# Side-chain replacements in a minibinder for a 4Fe-4S ferredoxin protein

The target is a 4Fe-4S ferredoxin iron-sulfur binding domain protein.

Target sequence: MWGVSISSRLKIINQARCIGCYSCMMACARTYYKTVSIKNSAIVIRTSGGIENAFVCIVCRACTDPPCAEVCPRNALSKRKGGGVALNKELCDGCEKCMSACIIGAIHMDGEQKAIVCRHCGVCTGFCPHEVLEMIKVEDAGKQNSAASS

Starting binder sequence: SSEYLEEILSLFDELVRRLRGARERDRVDVIDEILTKVYSIFEEMVKEGVSPEEIKRMMRELAREAKEKYGNSPSLYHMFHNIYYIVFDYIFQN

Predicted structure:
Amino acid sequence: MWGVSISSRLKIINQARCIGCYSCMMACARTYYKTVSIKNSAIVIRTSGGIENAFVCIVCRACTDPPCAEVCPRNALSKRKGGGVALNKELCDGCEKCMSACIIGAIHMDGEQKAIVCRHCGVCTGFCPHEVLEMIKVEDAGKQNSAASS
Amino acid sequence: SSEYLEEILSLFDELVRRLRGARERDRVDVIDEILTKVYSIFEEMVKEGVSPEEIKRMMRELAREAKEKYGNSPSLYHMFHNIYYIVFDYIFQN
């Protein structure tokens, strides 16, 4: 489900707690691709190798000025109010320009060579056993008024 | 029941062996392959009429065996626990 805007986005709140169990990737893939294949996850877990090494969770940052949408020659990726992008898979031709444009490497291709981009739905936060992931409100309305009202 | 348990445990052993030397890219491929095979075993159990309660009992035994063998690795223990939990949830929650 791709809304015209978002009010909340997925954020990594405690990277050091990630244990590399891949539960978030499994949940993401199941939700949107109806499959157990974690290759279809918008969330990526990276590591330097081994079993007990540090893990890095990579999620779309819901950019307010998304380079992935800017470079898309098919306009398959469109900017959402509040940040991030929506994907029209019918327009995607699999050119991979959006992958190269993403500063943090948060975009991948599925098995049909269509882009995978996080929808910021928050389903994955319910499956992380160590609270690495959380949904936070986007900061588009000056909700940081605590600094202004102090 | 016992044969399904042994098969899944064998897949866990295979996963550990392949992850030891895996590069970053290969980790996803290895995990994806093993997850798919475990899913197929649960799917077969359901198809053959194994009850959800019986599957749940097997899952508890799998967790016990995995803890005994891989309990020194929180990463592996939680990975195995979450693999079969996610697969079980997928099968039974539609």

All structures and outcomes here are computed predictions, with no affinity measurements behind them.

## Trial 1

I83M has a positive predicted effect and becomes the running best. Both side chains, in binder helix 4, lie against target M26, and binder S75 gains contact with target I19. Flexible, unbranched methionine may fit this nonpolar spot more easily than isoleucine.

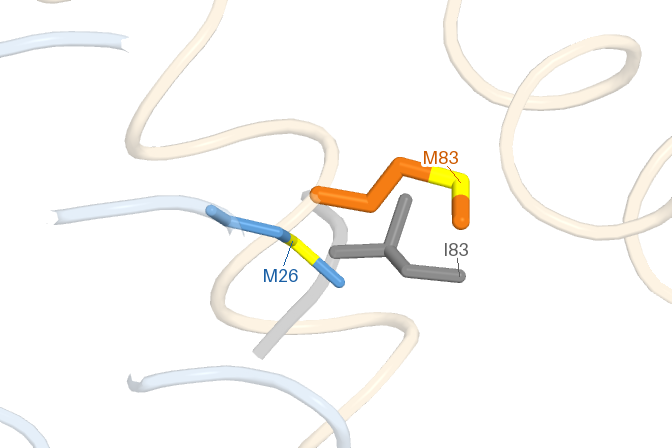
I83M beside target M26, with the old side chain gray, the new one orange and target residues blue. In every panel, a dashed line is a polar contact in that particular model; the description keeps to bonds found in a majority of the models.

## Trial 2

For R27I+L76I, the predicted effect is negative, and the pair is dropped. In binder helix 2, I27 rests against target Y22, giving up arginine's hydrogen bonds to that residue and the target G50 backbone. Binder position 76 loses target I51, and binder S75 loses its hydrogen bonds to the target I19 and G20 backbone. Either replacement could be responsible.

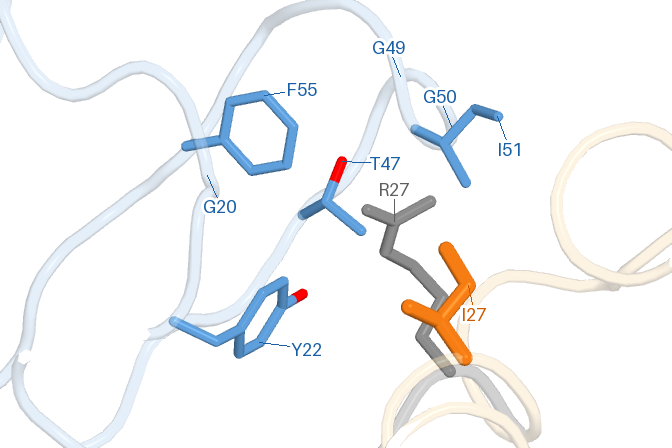
R27I with target Y22, T47, G50 and I51.

## Trial 3

R27I+S75G+M79L+I86D has a strongly negative predicted effect and is discarded. Binder I27 meets target T47 and G50, L79 keeps methionine's partners, and G75 loses serine's hydrogen bonds. Binder D86 trades packing against target M26, R30 and F127 for a salt bridge to target R30. Placing a charge on this largely nonpolar patch is one plausible cost.

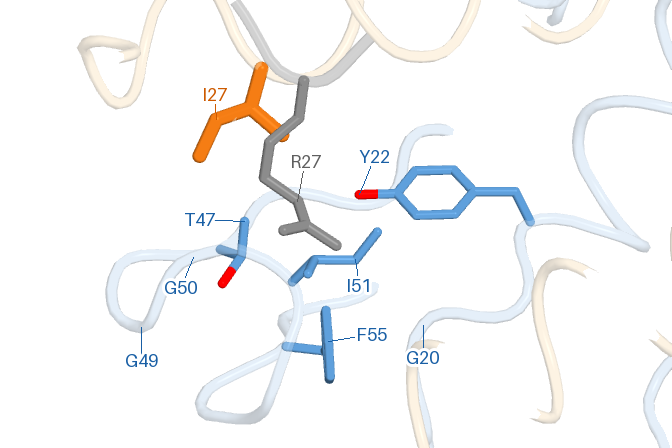
R27I near target Y22, T47 and G50.

## Trial 4

The predicted effect of S73P+Y85M is negative, so the running best stands. Neither position makes substantial target contact before or after. Nearby binder S75 shifts its hydrogen bonding from the backbone of target I19 to that of I51, suggesting that proline alters the loop leading into binder helix 4.

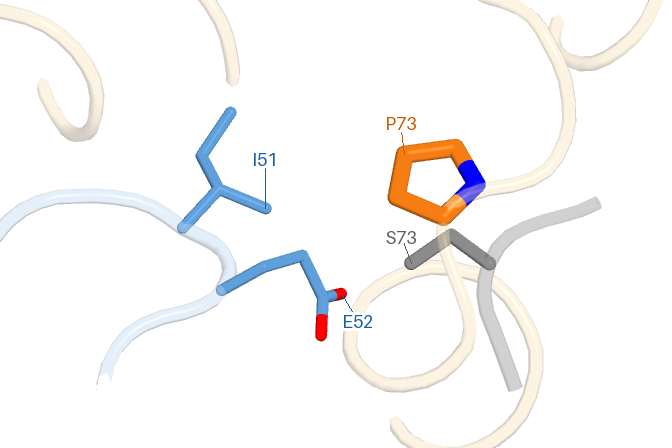
S73P beside target I51 and E52.

## Trial 5

With R27I+D89M+Y90N, the predicted effect is positive, and all three are carried forward. Binder I27 lies against target Y22 and G49. Binder M89 replaces a salt bridge to target R30 with packing, which arginine's long carbon chain allows, and keeps the backbone hydrogen bond. Binder N90 retains only target V36 of tyrosine's partners.

R27I is evidently tolerable, which points toward its companions in trials 2 and 3, although the gain here cannot be assigned to it.

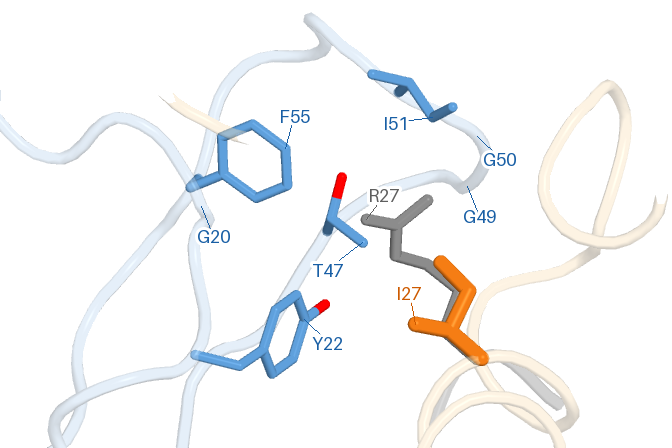
R27I among target Y22, T47, G49 and G50.

## Trial 6

L19Y+D29E+I31L+L35F gives a negative predicted effect and is set aside. In binder helix 1, Y19 exchanges contact with target I51 for a hydrogen bond to the target G20 backbone, and binder L76 also loses I51. Binder E29 and L31 keep their predecessors' partners, while F35 moves from target V36 to M26 and I38. Uncovering hydrophobic target I51 may contribute.

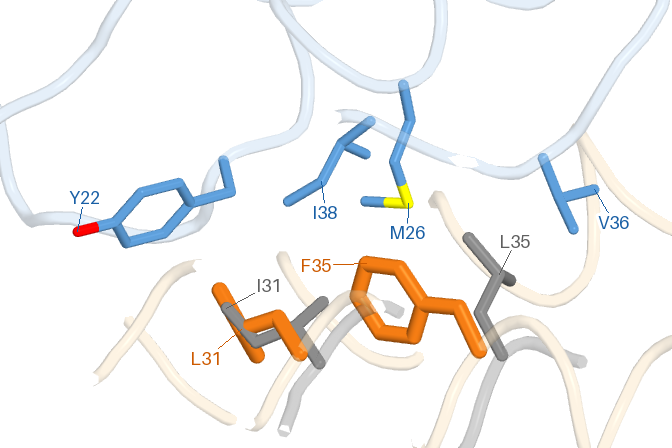
L35F and I31L with target Y22, M26, V36 and I38.

## Trial 7

V28Y+H78Y is positive in predicted effect and forms the new running best. Valine at binder position 28 reached only target I38. Tyrosine extends to target Y22, M25 and K39 as well, and hydrogen-bonds to the target I45 backbone. Binder Y78 keeps histidine's partners, target C21 and P129. The contacts suggest Y28 as the main contributor, its ring covering nonpolar surface while its hydroxyl finds a partner, but neither replacement is tested alone.

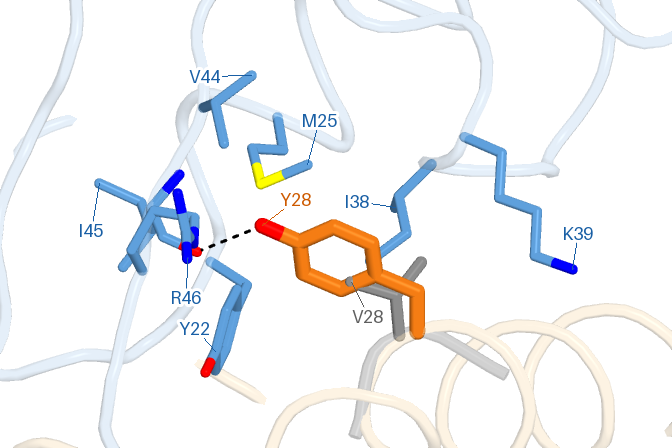
V28Y with target Y22, M25, I38, K39 and I45.

## Trial 8

A strongly negative predicted effect follows E24N+M79I+I86L+N94Y, and none is kept. Binder N24 gives up the salt bridge to target R46 and hydrogen-bonds to the target T47 backbone. Binder I79 loses target Y22, L86 loses target A27, and terminal Y94 only grazes the target. Reduced packing along binder helix 4 may explain part of the drop.

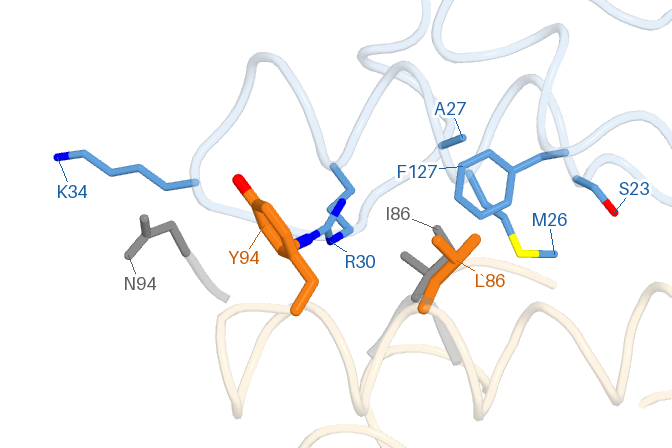
I86L and N94Y with target M26, A27, R30, K34 and F127.

## Trial 9

M79A alone has a strongly negative predicted effect, and methionine stays. It spans target C21 and Y22, whereas alanine hardly reaches C21. Binder E24 also loses its salt bridge to target R46. Methionine's length and flexibility appear to matter here, consistent with the poor results of the variants carrying leucine or isoleucine.

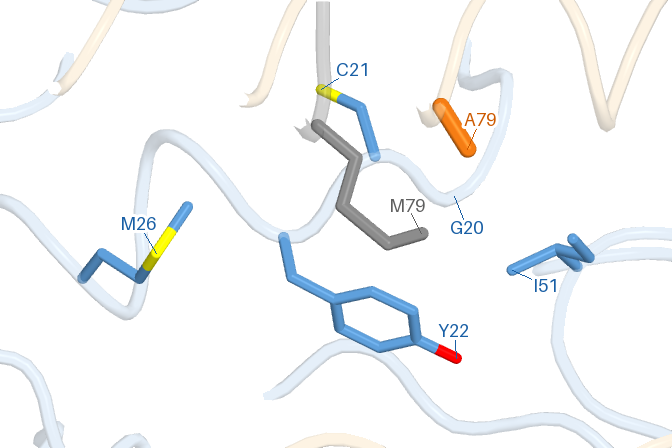
M79A beside target C21 and Y22.

## Trial 10

For L19Q+N82F, the predicted effect is strongly negative, and both are rejected. Binder Q19 swaps hydrophobic contact with target I51 for hydrogen bonds to the backbone of target G49 and I51. Binder F82 spreads over target S23, M26, A27 and F127 but cannot make asparagine's hydrogen bond to S23. The wider contact may not repay leaving that hydroxyl without its partner, though Q19 could equally be at fault.

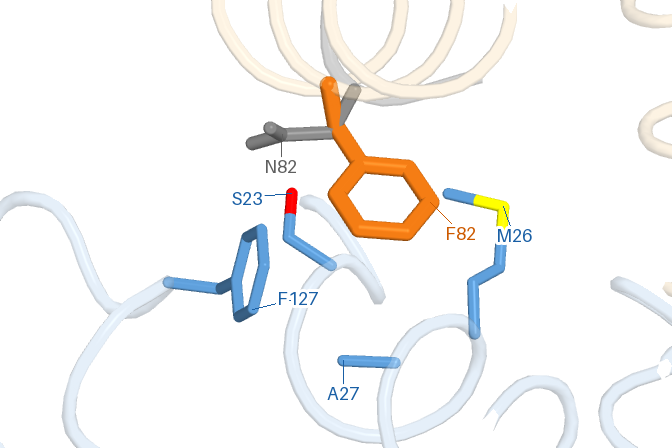
N82F with target S23, M26, A27 and F127.

## Trial 11

R20S+N94V has an essentially neutral predicted effect and is not adopted. Serine in the binder loop loses arginine's contact with target I51, and binder position 94 stays at the fringe near target R30. Neither original side chain seems important.

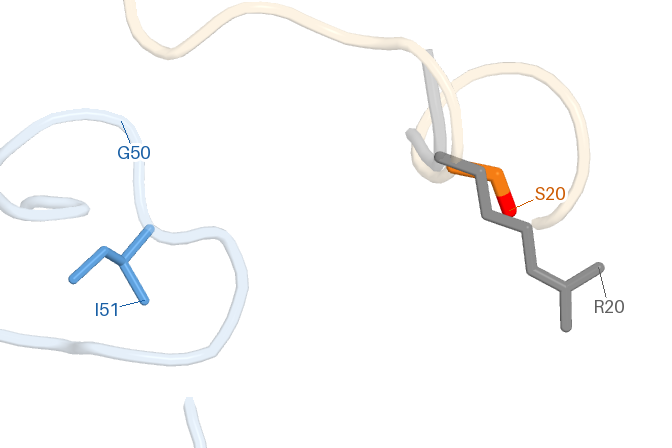
R20S near target G50 and I51.

## Trial 12

The predicted effect of L19I+R20E+A22V+M79E is strongly negative, and the running best is unchanged. The variant cannot be placed reliably on the target, so its contacts are unknown. Previously, binder L19 and R20 touched target I51, A22 hydrogen-bonded to target G50 through its backbone, and M79 covered target C21 and Y22. A charge at this last, nonpolar site is a likely liability.

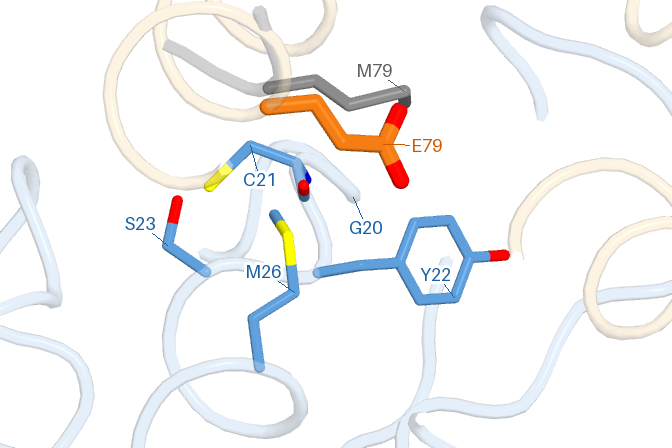
M79E, laid onto the earlier design's pose, near target C21, Y22 and M26.

## Trial 13

E24V+I27A+L35P+Y78R is strongly negative in predicted effect and goes no further. Binder V24 loses the salt bridge to target R46, A27 loses target Y22 and G49, and P35 keeps only target V36. Binder R78 retains tyrosine's partners. Proline may also distort binder helix 2, since it lacks the backbone amide hydrogen that a helix uses.

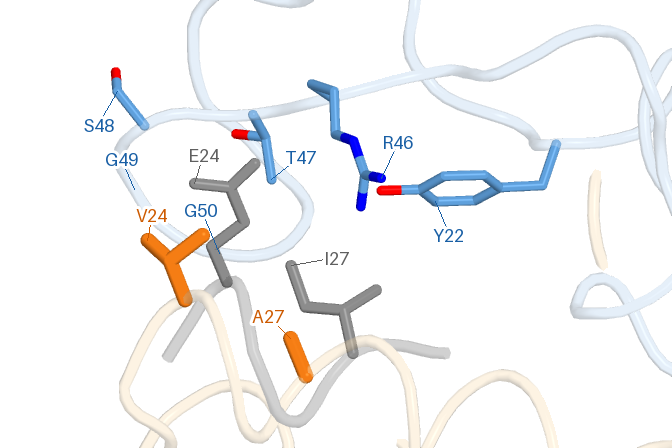
E24V and I27A with target Y22, R46, T47 and G49.

## Trial 14

With L19H+Y28F+Y39N, the predicted effect is negative, and the set is dropped. Binder H19 loses target I51, while N39 still touches target V36. Binder F28 keeps much of tyrosine's packing and adds target V44, but loses target K39 and the hydrogen bond to the target I45 backbone. This fits a useful role for the hydroxyl without isolating it.

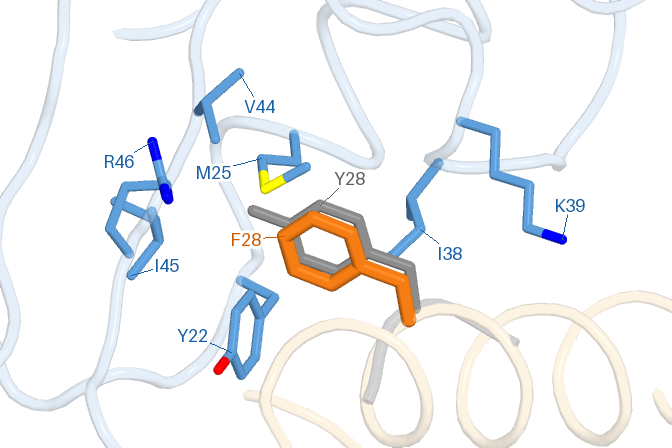
Y28F with target Y22, M25, I38, V44 and I45.

## Trial 15

E24Q+L35I+L76V leaves the prediction about unchanged and is not carried forward. Binder Q24 trades the salt bridge to target R46 for a hydrogen bond to the target T47 backbone. Binder I35 keeps target M26 and V36, and V76 largely withdraws from target I51. The salt bridge thus looks dispensable, and lost contact at position 76 seems insufficient to explain trial 2.

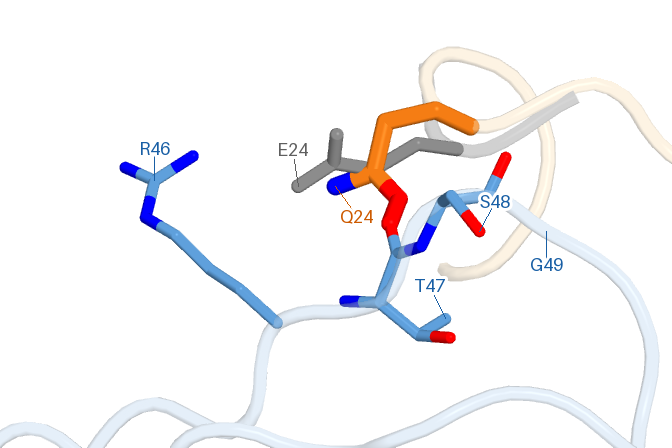
E24Q beside target R46, T47 and S48.

## Trial 16

E33D has a neutral predicted effect, so glutamate remains. This position in binder helix 2 has no lasting target contact with either side chain, and the replacement preserves its charge.

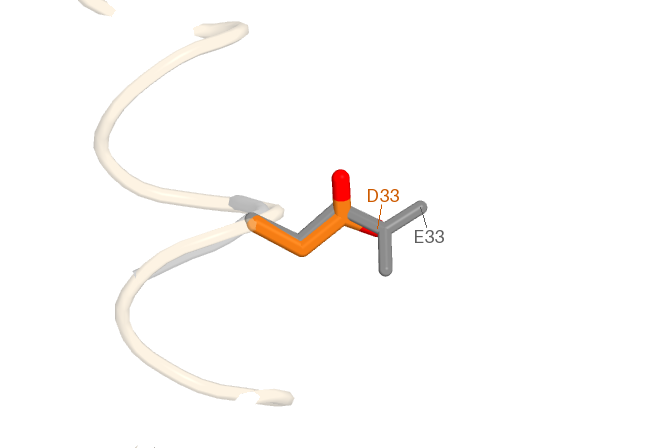
E33D, with no target residue close enough to be drawn.

## Trial 17

S2N+L35G+K37R+P74E has a positive predicted effect and becomes the running best. Binder positions 2 and 37 remain out of contact, and G35 gives up leucine's packing against target M26 and most contact with V36. Near the start of binder helix 4, proline only brushed target I19, whereas E74 lies against target I19 and H130 and hydrogen-bonds to the histidine. This is the most visible gain, but the replacements are not separated, and glycine may merely be tolerated.

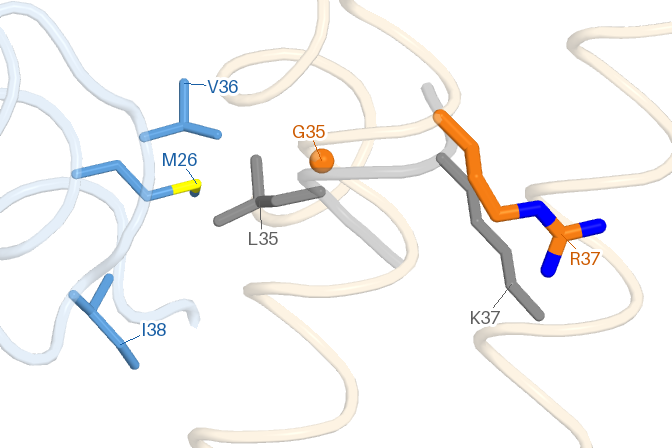
L35G and K37R with target M26, V36 and I38.

## Trial 18

For I31Y, the predicted effect is negative, and isoleucine is retained. Tyrosine keeps target Y22 and I38 and adds target M26, but binder E24 loses its packing against target R46 and its hydrogen bond to the target T47 backbone. The larger ring may shift binder helix 2, though the contacts do not settle the cause.

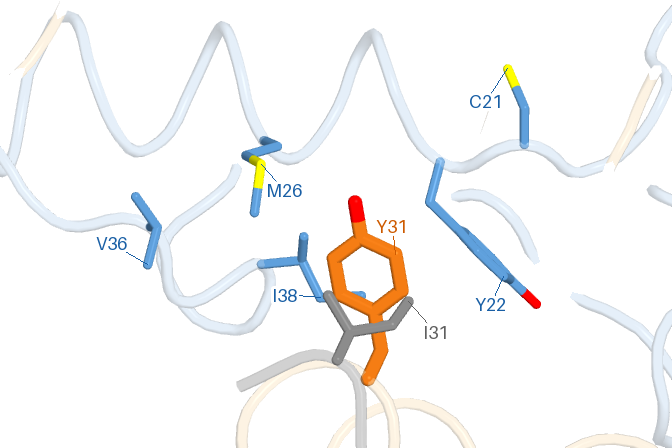
I31Y among target Y22, M26 and I38.

## Final design

The best design overall comes from trial 17 and carries S2N+R27I+V28Y+L35G+K37R+P74E+H78Y+I83M+D89M+Y90N. Its predicted binding is far better than that of the starting design, and its interface is modelled with confidence.

Final binder sequence: SNEYLEEILSLFDELVRRLRGARERDIYDVIDEIGTRVYSIFEEMVKEGVSPEEIKRMMRELAREAKEKYGNSESLYYMFHNMYYIVFMNIFQN

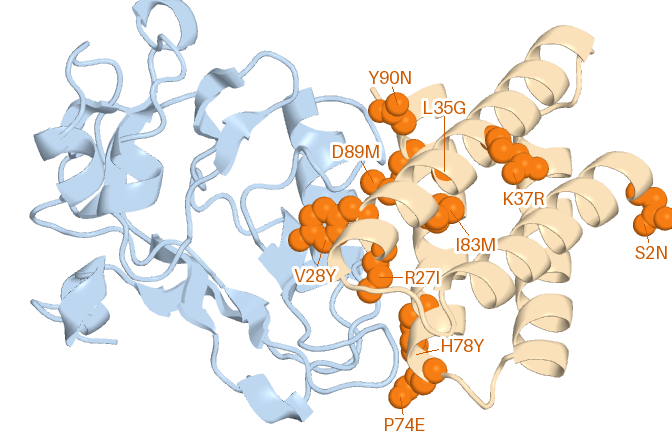
The final complex, with the target pale blue, the binder pale orange and side chains that differ from the start as orange spheres.

## What the predictions favor

The predictions favor a largely hydrophobic face on binder helices 2 and 4. Single replacements give the clearest evidence: methionine at 79 against target C21 and Y22, methionine at 83 against target M26, and isoleucine over tyrosine at 31, against target Y22 and I38.

Combined replacements support tyrosine at binder position 28, covering target M25 and I38 and bonding to the I45 backbone. They also support binder I27 against target Y22, Y78 against target C21 and P129, I86 against target M26 and F127, and M89 against target R30. Every variant replacing binder L19 fares worse, though always alongside other changes.

The favored polar contacts pair binder E74 with target H130 and binder N82 with target S23. Binder D29 and D32 also meet target K39 and S37, respectively, and binder N90 bonds to the target K34 backbone, but their individual value is untested. Binder position 24 accepts glutamate or glutamine beside target R46 and T47, and position 35 need not be large.

The predictions argue against shortening binder position 79 or placing an aromatic ring at 31 and, less directly, against acidic residues at 79 or 86, phenylalanine at 82 and proline within helix 2. Added contact does not by itself predict tighter binding, and the side chain's shape and chemistry must suit the site.